Editing a minibinder against an actinomycete polyketide cyclase/dehydrase family protein

The starting design is a helical minibinder of 71 residues. It sits against a largely helical face of its target, a polyketide cyclase/dehydrase/lipid transport protein from Actinomycetes.

Target sequence: MTGVAPLPGAERGPHRAAHRTTVDHRSDGRHVVRRTVHAPPEAVWAVLADGWLYTAWVVGASRMRDVEDSWPAVGAKLHHSFGVWPAVLDDETQVVESEPQQLLRLIARGRPAGEAEVVVRLEALGADRTQVSIVEDVASGPGKVVPVAVRQPPIALRNSEALYRLALLAEGRWSGVSPETAENA

Starting design: MSEEEKKKKIYKLVKKKFPDSFSFSEKDFLLFLYYYKTGNIAGLAKFLGEFNEEQLEFLPELMEKFFDKYR

In silico complex, binder last:
């Protein structure tokens, strides 16, 4: 897909450029994956706060076994699987920081992958749009030996898909409750 | 082009780019690409010793060309 300025005979037709995830690079080599979601922060947060939806948007996670009642409060855990049969392993994900409608920081723990830290930030862009960003990196384990410039692109690729799925979930919830309807209630 | 065809083409291009130093079997390289596409960084770590530094710098560039970057 070419997202640059059109050449003669340029692409026209169904195109998701306006909804595309973008990636910025931090000075520490980590990638910041961003997407504009056409729903307010509370709708995005509702998806994040429903731990049973985790495997619907987090790529690689499967078989949700348990979500602690306090999710997404700090310390709350969810238990799921990671991987592809027959190498499916148990993982747990725990909330390290939780600021409703603004930030969710998670630590994902799974053997043999070790630990990864995931930070999801929400920034309101007016009444019905949110910029969502994810930064993820290996916190411990064998993946630490992979240079950051090599490990961040595949992490960003996976999290671009995750934000696409998150957007679908949040926008789906929001389409049933418009700002106009909420204001008149 | 199917995902499998893309992976095999990547293998051939890397082997052509580094004819004297690229020693992966096709089977092992396809497994490496699977870990790369799924973001399985621990899996990638298992193959690090099979690449030299020049090859590791080349792979992200090549992957970007063959796979949709972001939705």
């Amino acid at each position: 897909m070419t997202g640059v300025a059109p050449l003669p005979g340029a692409e026209r037709g169904p195109h998701r450029a306006a909804h595309r995830t973008t990636v910025d690079h931090r000075s520490d080599g980590r990638h910041v994956v961003r997407r504009t979601v056409h729903a307010p922060p509370e709708a995005v947060w509702a998806v994040l706060a429903d731990g049973w939806l985790y495997t619907a948007w987090v790529v690689g996670a499967s078989r949700m076994r348990d979500v602690e009642d306090s999710w997404p409060a700090v310390g709350a855990k969810l238990h799921h699987s990671f991987g592809v049969w027959p190498a499916v392993l148990d993982d747990e994900t725990q909330v390290v920081e939780s600021e409703p409608q603004q930030l969710l920081r998670l630590i994902a723990r799974g053997r043999p992958a070790g630990e990864a830290e995931v930070v999801v930030r929400l920034e309101a862009l007016g009444a019905d749009r949110t910029q969502v960003s994810i930064v993820e990196d290996v916190a411990s384990g064998p993946g630490k030996v992979v240079p950051v410039a090599v490990r961040q692109p595949p992490i960003a690729l996976r999290n671009s898909e995750a934000l696409y799925r998150l957007a679908l979930l949040a926008e789906g919830r929001w389409s049933g409750v418009s700002p106009e309807t909420a204001e008149n209630a | 082009m199917s995902e499998e065809e893309k992976k095999k083409k990547i293998y051939k291009l890397v082997k052509k780019k580094f004819p004297d130093s690229f020693s992966f079997s096709e089977k092992d390289f396809l497994l490496f690409l699977y870990y790369y596409k799924t973001g399985n960084i621990a899996g990638l770590a298992k193959f690090l010793g099979e690449f030299n530094e020049e090859q590791l710098e080349f792979l992200p560039e090549l992957m970007e060309k063959f796979f949709d970057k972001y939705r």

The binder's third helix places I41 among the target's V138, G143, V146, R151, P154 and I155, with A42 against target A113 and L48 against target V145 and V146. Nearby, the binder's Y34 and Y36 meet target V84 and P154 respectively, while its T38 and G39 make backbone hydrogen bonds to target R158. In the binder's tail, Y70 lies across target T21, V23, L157 and S160, and R71 reaches target R35, E161 and Y164.

All structures and binding effects here are computed, and none is measured by experiment. Each design edits the parent sequence, meaning the best one so far, and is compared with it.

1. What does M to F at position 63 do to binding? Prediction: binding is essentially unaltered. Neither methionine nor phenylalanine holds a lasting contact with the target from this spot on the binder's fourth helix, so the ring appears to have nothing to gain. The parent sequence keeps M63.

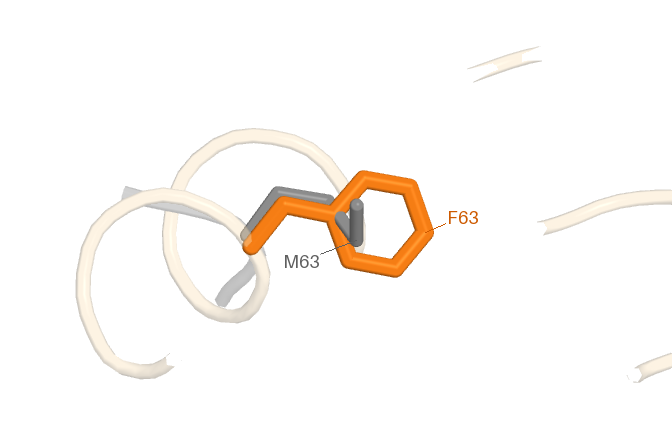
M to F at position 63, with no target residue near enough to draw; close-ups show the old side chain in gray, the new one in orange and target residues in blue. In every panel, a dashed line is a polar contact in that particular model; the text goes by what most predictions agree on, which may be fewer bonds.

2. Is L to I at position 56 an upgrade over the parent sequence? Prediction: no, it is a sideways move. Both side chains, on the fourth helix, only graze the target's V150. They match in size and hydrophobicity, and moving the branch probably matters little at so light a contact. L56 stays.

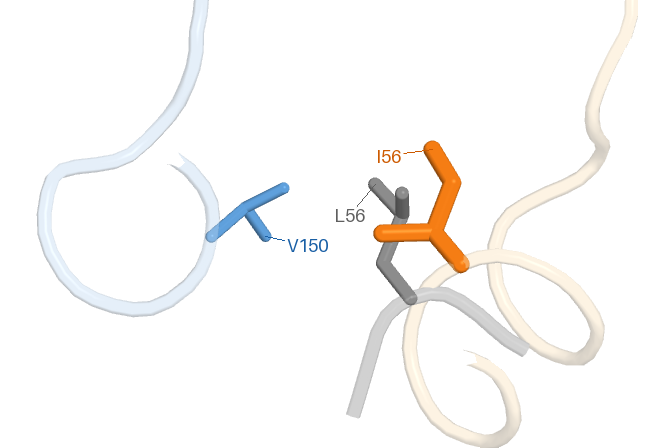
L to I at position 56, beside target V150.

3. Does the design with Y to N at position 70 lose affinity for the target? Prediction: no, it gains affinity. The tyrosine in the binder's tail lies across target T21, V23, L157 and S160. The asparagine instead meets target Y164, and its backbone hydrogen-bonds to the backbone of target T21. The binder's Y36, M63 and D68 all gain contact with target L157, which suggests that removing the ring lets the helices settle there. This seems to outweigh the loss of binder G39's hydrogen bond to target R158 and binder R71's bonds to target R35 and E161. The design becomes the parent sequence.

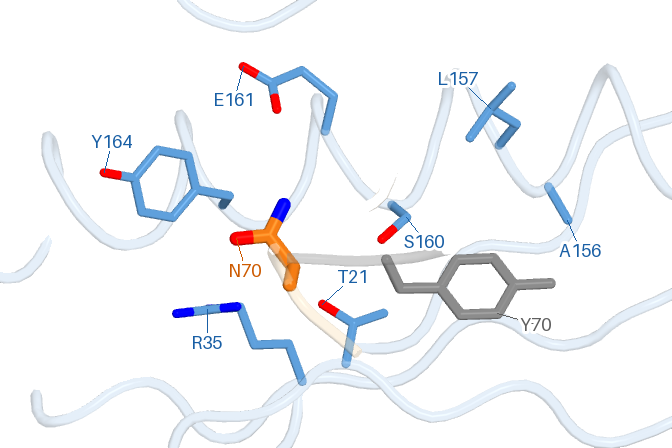
Y to N at position 70, with target residues including T21, L157, S160 and Y164.

4. Does the binder bind better with Y to F at position 36? Prediction: no, far worse. This second-helix residue loses only its hydroxyl, and the ring still rests against target P154 and L157. Elsewhere, however, the binder's L48, L56 and M63 lose touch with target V146, V150 and L157, respectively. The hydroxyl may help hold the binder's shape or placement, though no hydrogen bond from it to the target is evident. Y36 stays.

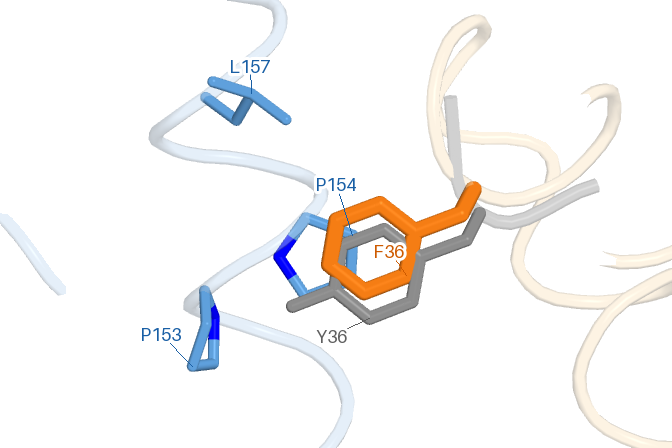
Y to F at position 36, with target P153, P154 and L157.

5. Would the design with Y to M at position 36 outcompete the parent sequence? Prediction: no, it would plausibly lose by a wide margin. Tyrosine covers target P154 and L157, whereas the methionine design finds no reliable placement on the target. Since phenylalanine also falls short, hydrophobicity alone seems insufficient, and the site may need both ring and hydroxyl. The edit is dropped.

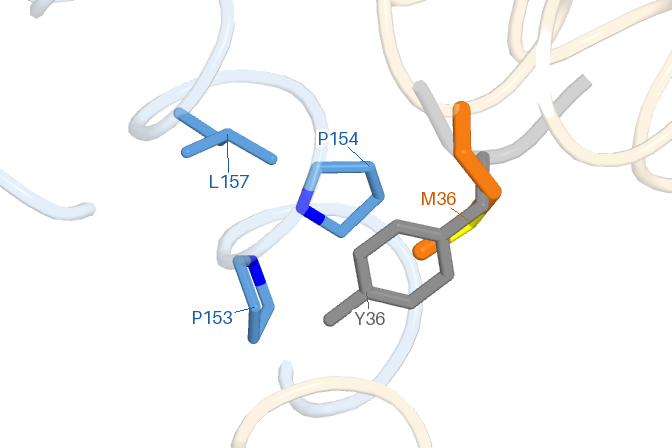
Y to M at position 36, with target P153, P154 and L157.

6. Is this binder improved by K to E at position 69? Prediction: it appears not; binding worsens. The lysine in the tail has no lasting target contact, and glutamate merely brushes target R12. Binder R71 regains target R35, E161 and Y164, but binder D68 loses target L157 and S160, and binder N70 loses its backbone bond to target T21. Reversing the charge seems to rearrange this version of the tail at a net cost. K69 stays.

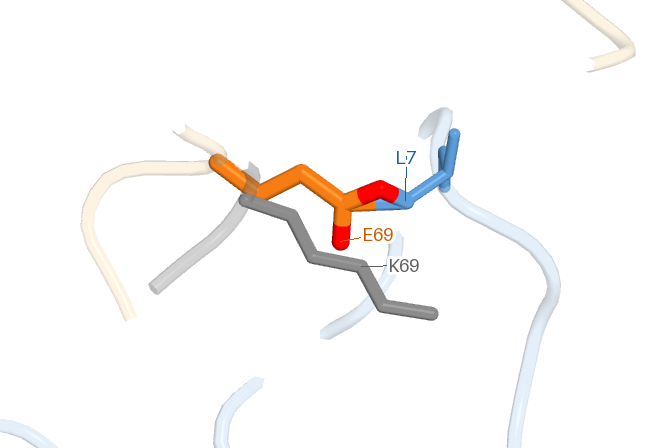
K to E at position 69, with target L7.

7. How does N to I at position 70 affect binding? Prediction: binding is greatly reduced. Isoleucine touches target S160 in place of asparagine's contacts with target T21 and Y164. Binder R71 again recovers its partners, but the binder's Y36 and M63 leave target L157, and its P60 leaves target P153. With both tyrosine and isoleucine trailing asparagine, a small polar residue may best let the tail turn while the helices stay seated. N70 is kept.

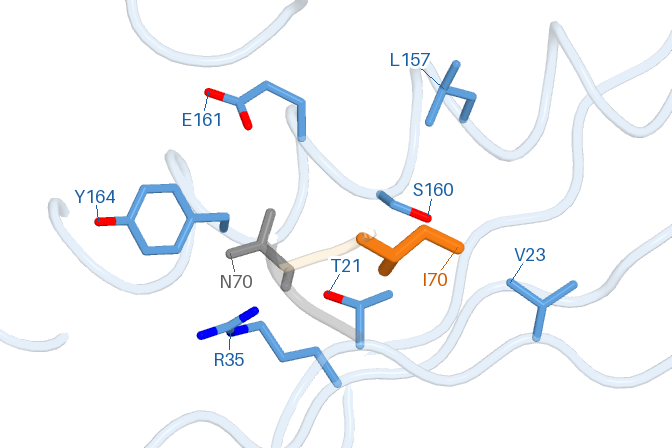
N to I at position 70, with target residues including T21, L157, S160 and Y164.

8. Is I to T at position 41 an upgrade for binding? Prediction: no, it is a steep downgrade. Isoleucine fills the pocket formed by target V138, G143, V146, R151, P154 and I155, and with threonine no dependable bound arrangement emerges. Threonine keeps the branch near the backbone but is shorter and polar, so it probably underfills a mostly oily hollow. I41 stays.

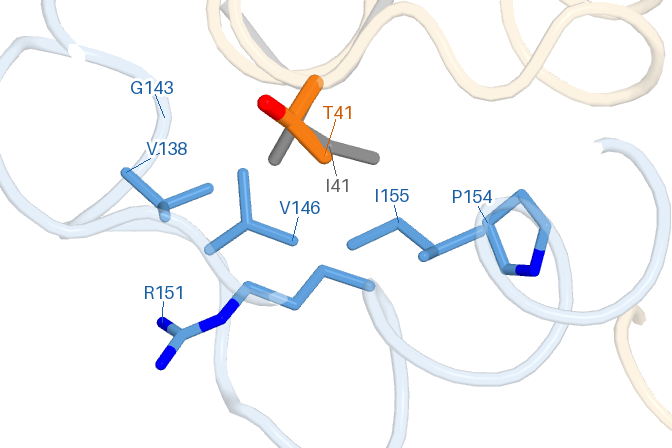
I to T at position 41, among target V138, G143, V146, R151, P154 and I155.

9. Does L to I at position 44 cost the binder affinity? Prediction: no, it gains affinity. Leucine, a helical turn from binder I41, touches target P154. Isoleucine keeps that contact and adds target V146. Its earlier branch probably spreads the same hydrophobic bulk more snugly between the two. This design becomes the parent sequence, carrying I44 and N70.

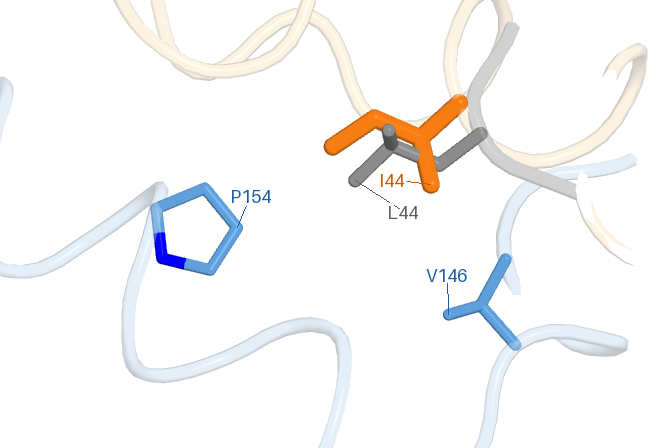
L to I at position 44, with target V146 and P154.

10. Does the binder hold the target better with I to Y at position 44? Prediction: no, much worse. Isoleucine fits against target V146 and P154, but the tyrosine design has no trustworthy position on the target. A space that accepts leucine and prefers isoleucine is probably too tight for a long, rigid ring. I44 remains.

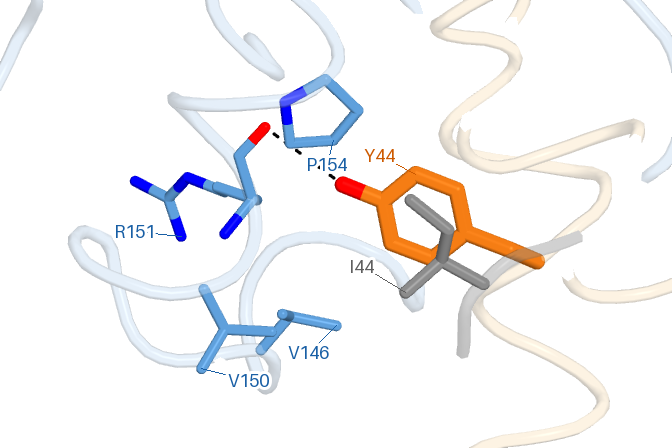
I to Y at position 44, with target V146, V150, R151 and P154.

11. Would the design with L to E at position 31 outcompete the parent sequence? Prediction: no, it would plausibly lose heavily. Neither residue keeps a contact with the target from this second-helix position. Even so, the binder's M63 loses target L157, its D68 loses a hydrogen bond to target S160, and its N70 trades target T21 for R20. The effect looks indirect: leucine may support the binder's own core, where a charge would be costly. L31 stays.

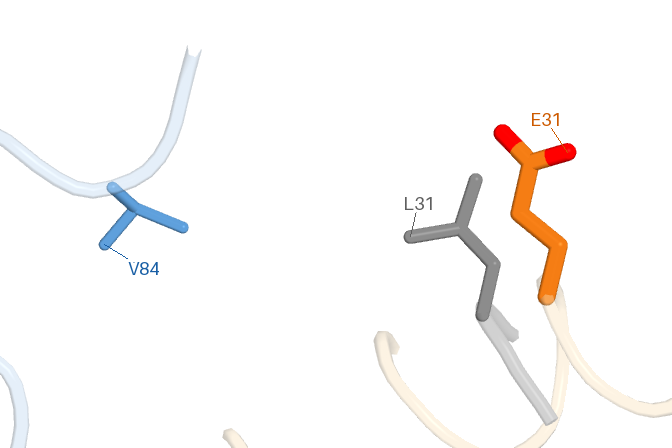
L to E at position 31, with target V84.

12. Is the binder improved by I to L at position 41? Prediction: it appears not; binding worsens sharply. Leucine retains target R151 and I155 but gives up V138, G143, V146 and P154, and the binder's neighbouring A42 loses target A113. Threonine has a similar branch and leucine the same bulk, yet neither substitutes well, so the pocket seems to need isoleucine's shape and hydrophobicity together. The edit is dropped.

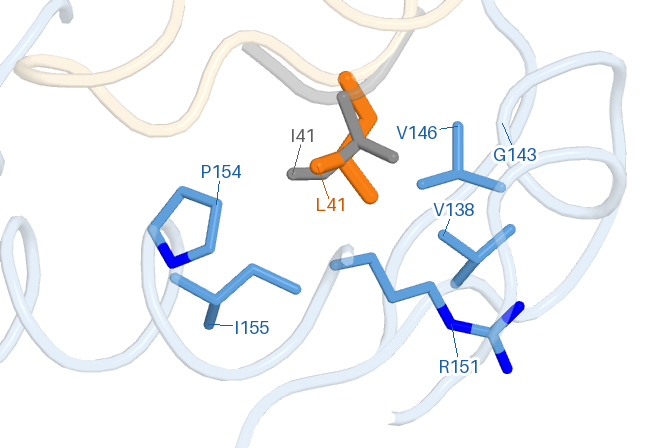
I to L at position 41, among target V138, G143, V146, R151, P154 and I155.

13. What is the consequence for binding of D to L at position 68? Prediction: binding is enhanced. Aspartate, at the end of the fourth helix, touches target L157 and hydrogen-bonds to target S160. Leucine gives up that bond but nestles against target H19, L157, S160 and E161. It probably helps both by covering nonpolar surface and by removing a negative charge near target E161. The binder also shifts: its R71 regains the salt bridge to target E161 and contact with Y164, while its I44 loses target V146 and its N70 loses target T21 and Y164. The new parent sequence carries I44, L68 and N70.

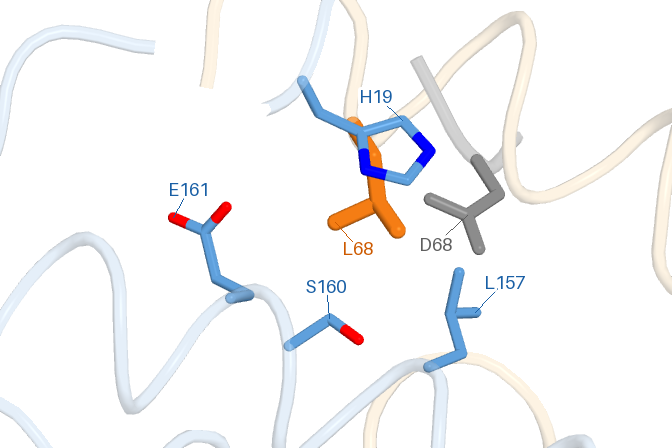
D to L at position 68, with target H19, L157, S160 and E161.

14. Is T to N at position 38 an upgrade over the parent sequence? Prediction: no, it is a downgrade. At the end of the second helix, both residues make a backbone hydrogen bond to target R158, so the contacts do not explain the difference. T38 stays.

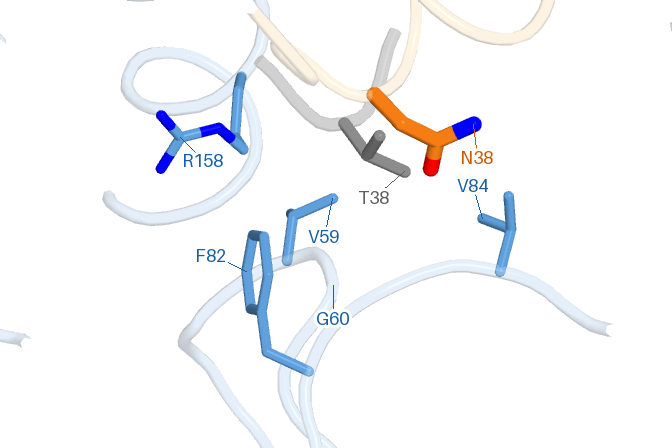
T to N at position 38, with target V59, G60, F82, V84 and R158.

15. Does K to E at position 69 lose affinity now that the parent sequence includes I44 and L68? Prediction: no, affinity is about the same. Lysine and glutamate each just skim target A18. The same edit is unfavorable in design 6, where it disturbs contacts of binder D68 and N70. With leucine at 68, glutamate no longer sits beside another negative charge, which may explain the tolerance. K69 is retained.

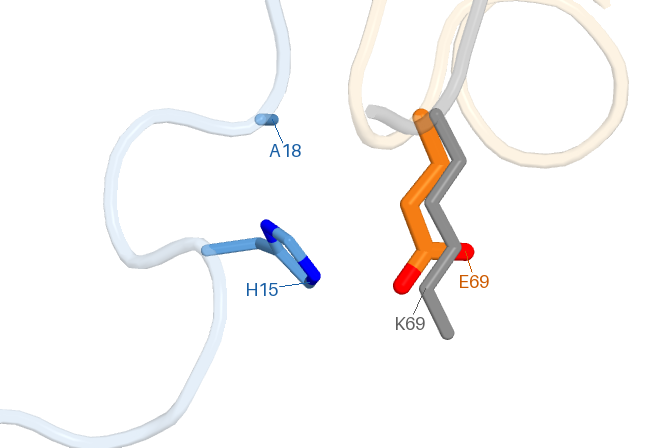
K to E at position 69, with target H15 and A18.

16. Does the binder bind better with L to F at position 68? Prediction: no, far worse. Phenylalanine keeps target L157 and E161 but loses H19 and S160. The binder's L48 and F51 pick up target V145 and V150, respectively, while its Y36, I41 and P60 lose target L157, P154 and P153, in that order. The ring seems too bulky for the site and may lever the binder off the target helix. L68 stays.

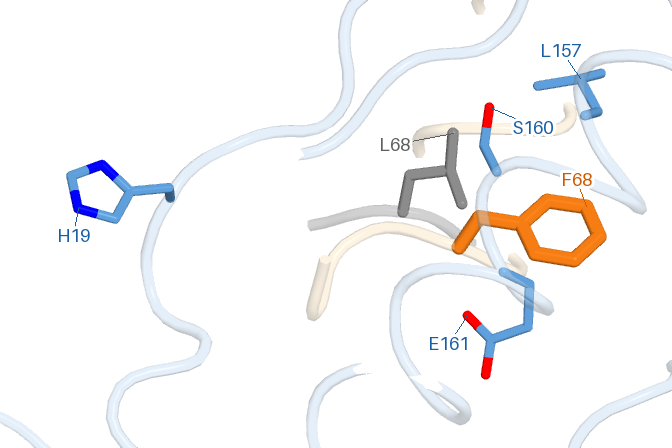
L to F at position 68, with target H19, L157, S160 and E161.

The best design overall is design 13, which combines Y to N at position 70, L to I at position 44 and D to L at position 68. It is predicted to bind far better than the starting design, with a confidently modelled interface.

Final design: MSEEEKKKKIYKLVKKKFPDSFSFSEKDFLLFLYYYKTGNIAGIAKFLGEFNEEQLEFLPELMEKFFLKNR

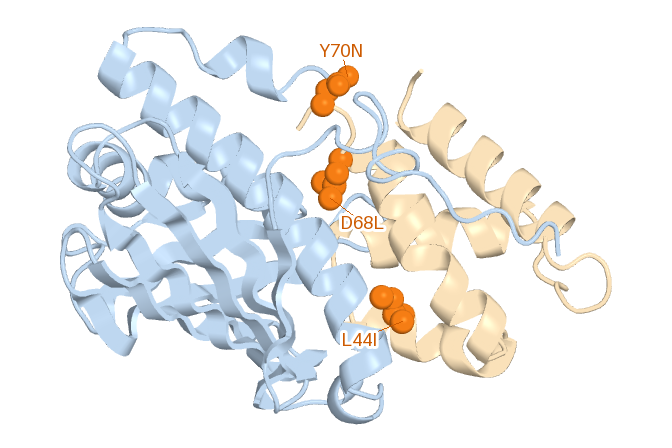
The whole final complex, with the target in pale blue, the binder in pale orange and the side chains that differ from the start as orange spheres.

For this target, the predictions favor closely fitted hydrophobic side chains along the surface from V138 to Y164. The binder needs isoleucine at 41 for the pocket between target V138 and I155, isoleucine at 44 against target P154, tyrosine at 36 over target P154 and L157, and leucine at 68 between target H19 and E161. The binder's A42, L48, L56, P60 and M63 extend that contact surface.

Around it, the predictions favor threonine at 38, bonded through its backbone to target R158, and a small polar asparagine at 70, whose backbone pairs with target A18 in the final model. Binder R71 adds a salt bridge to target E161, although regaining that bridge does not by itself ensure a better prediction. The edits to avoid are aromatic rings at 44 or 68, bulky hydrophobic residues at 70, a negative charge at 31 or 68, and even conservative-looking replacements for Y36 and I41.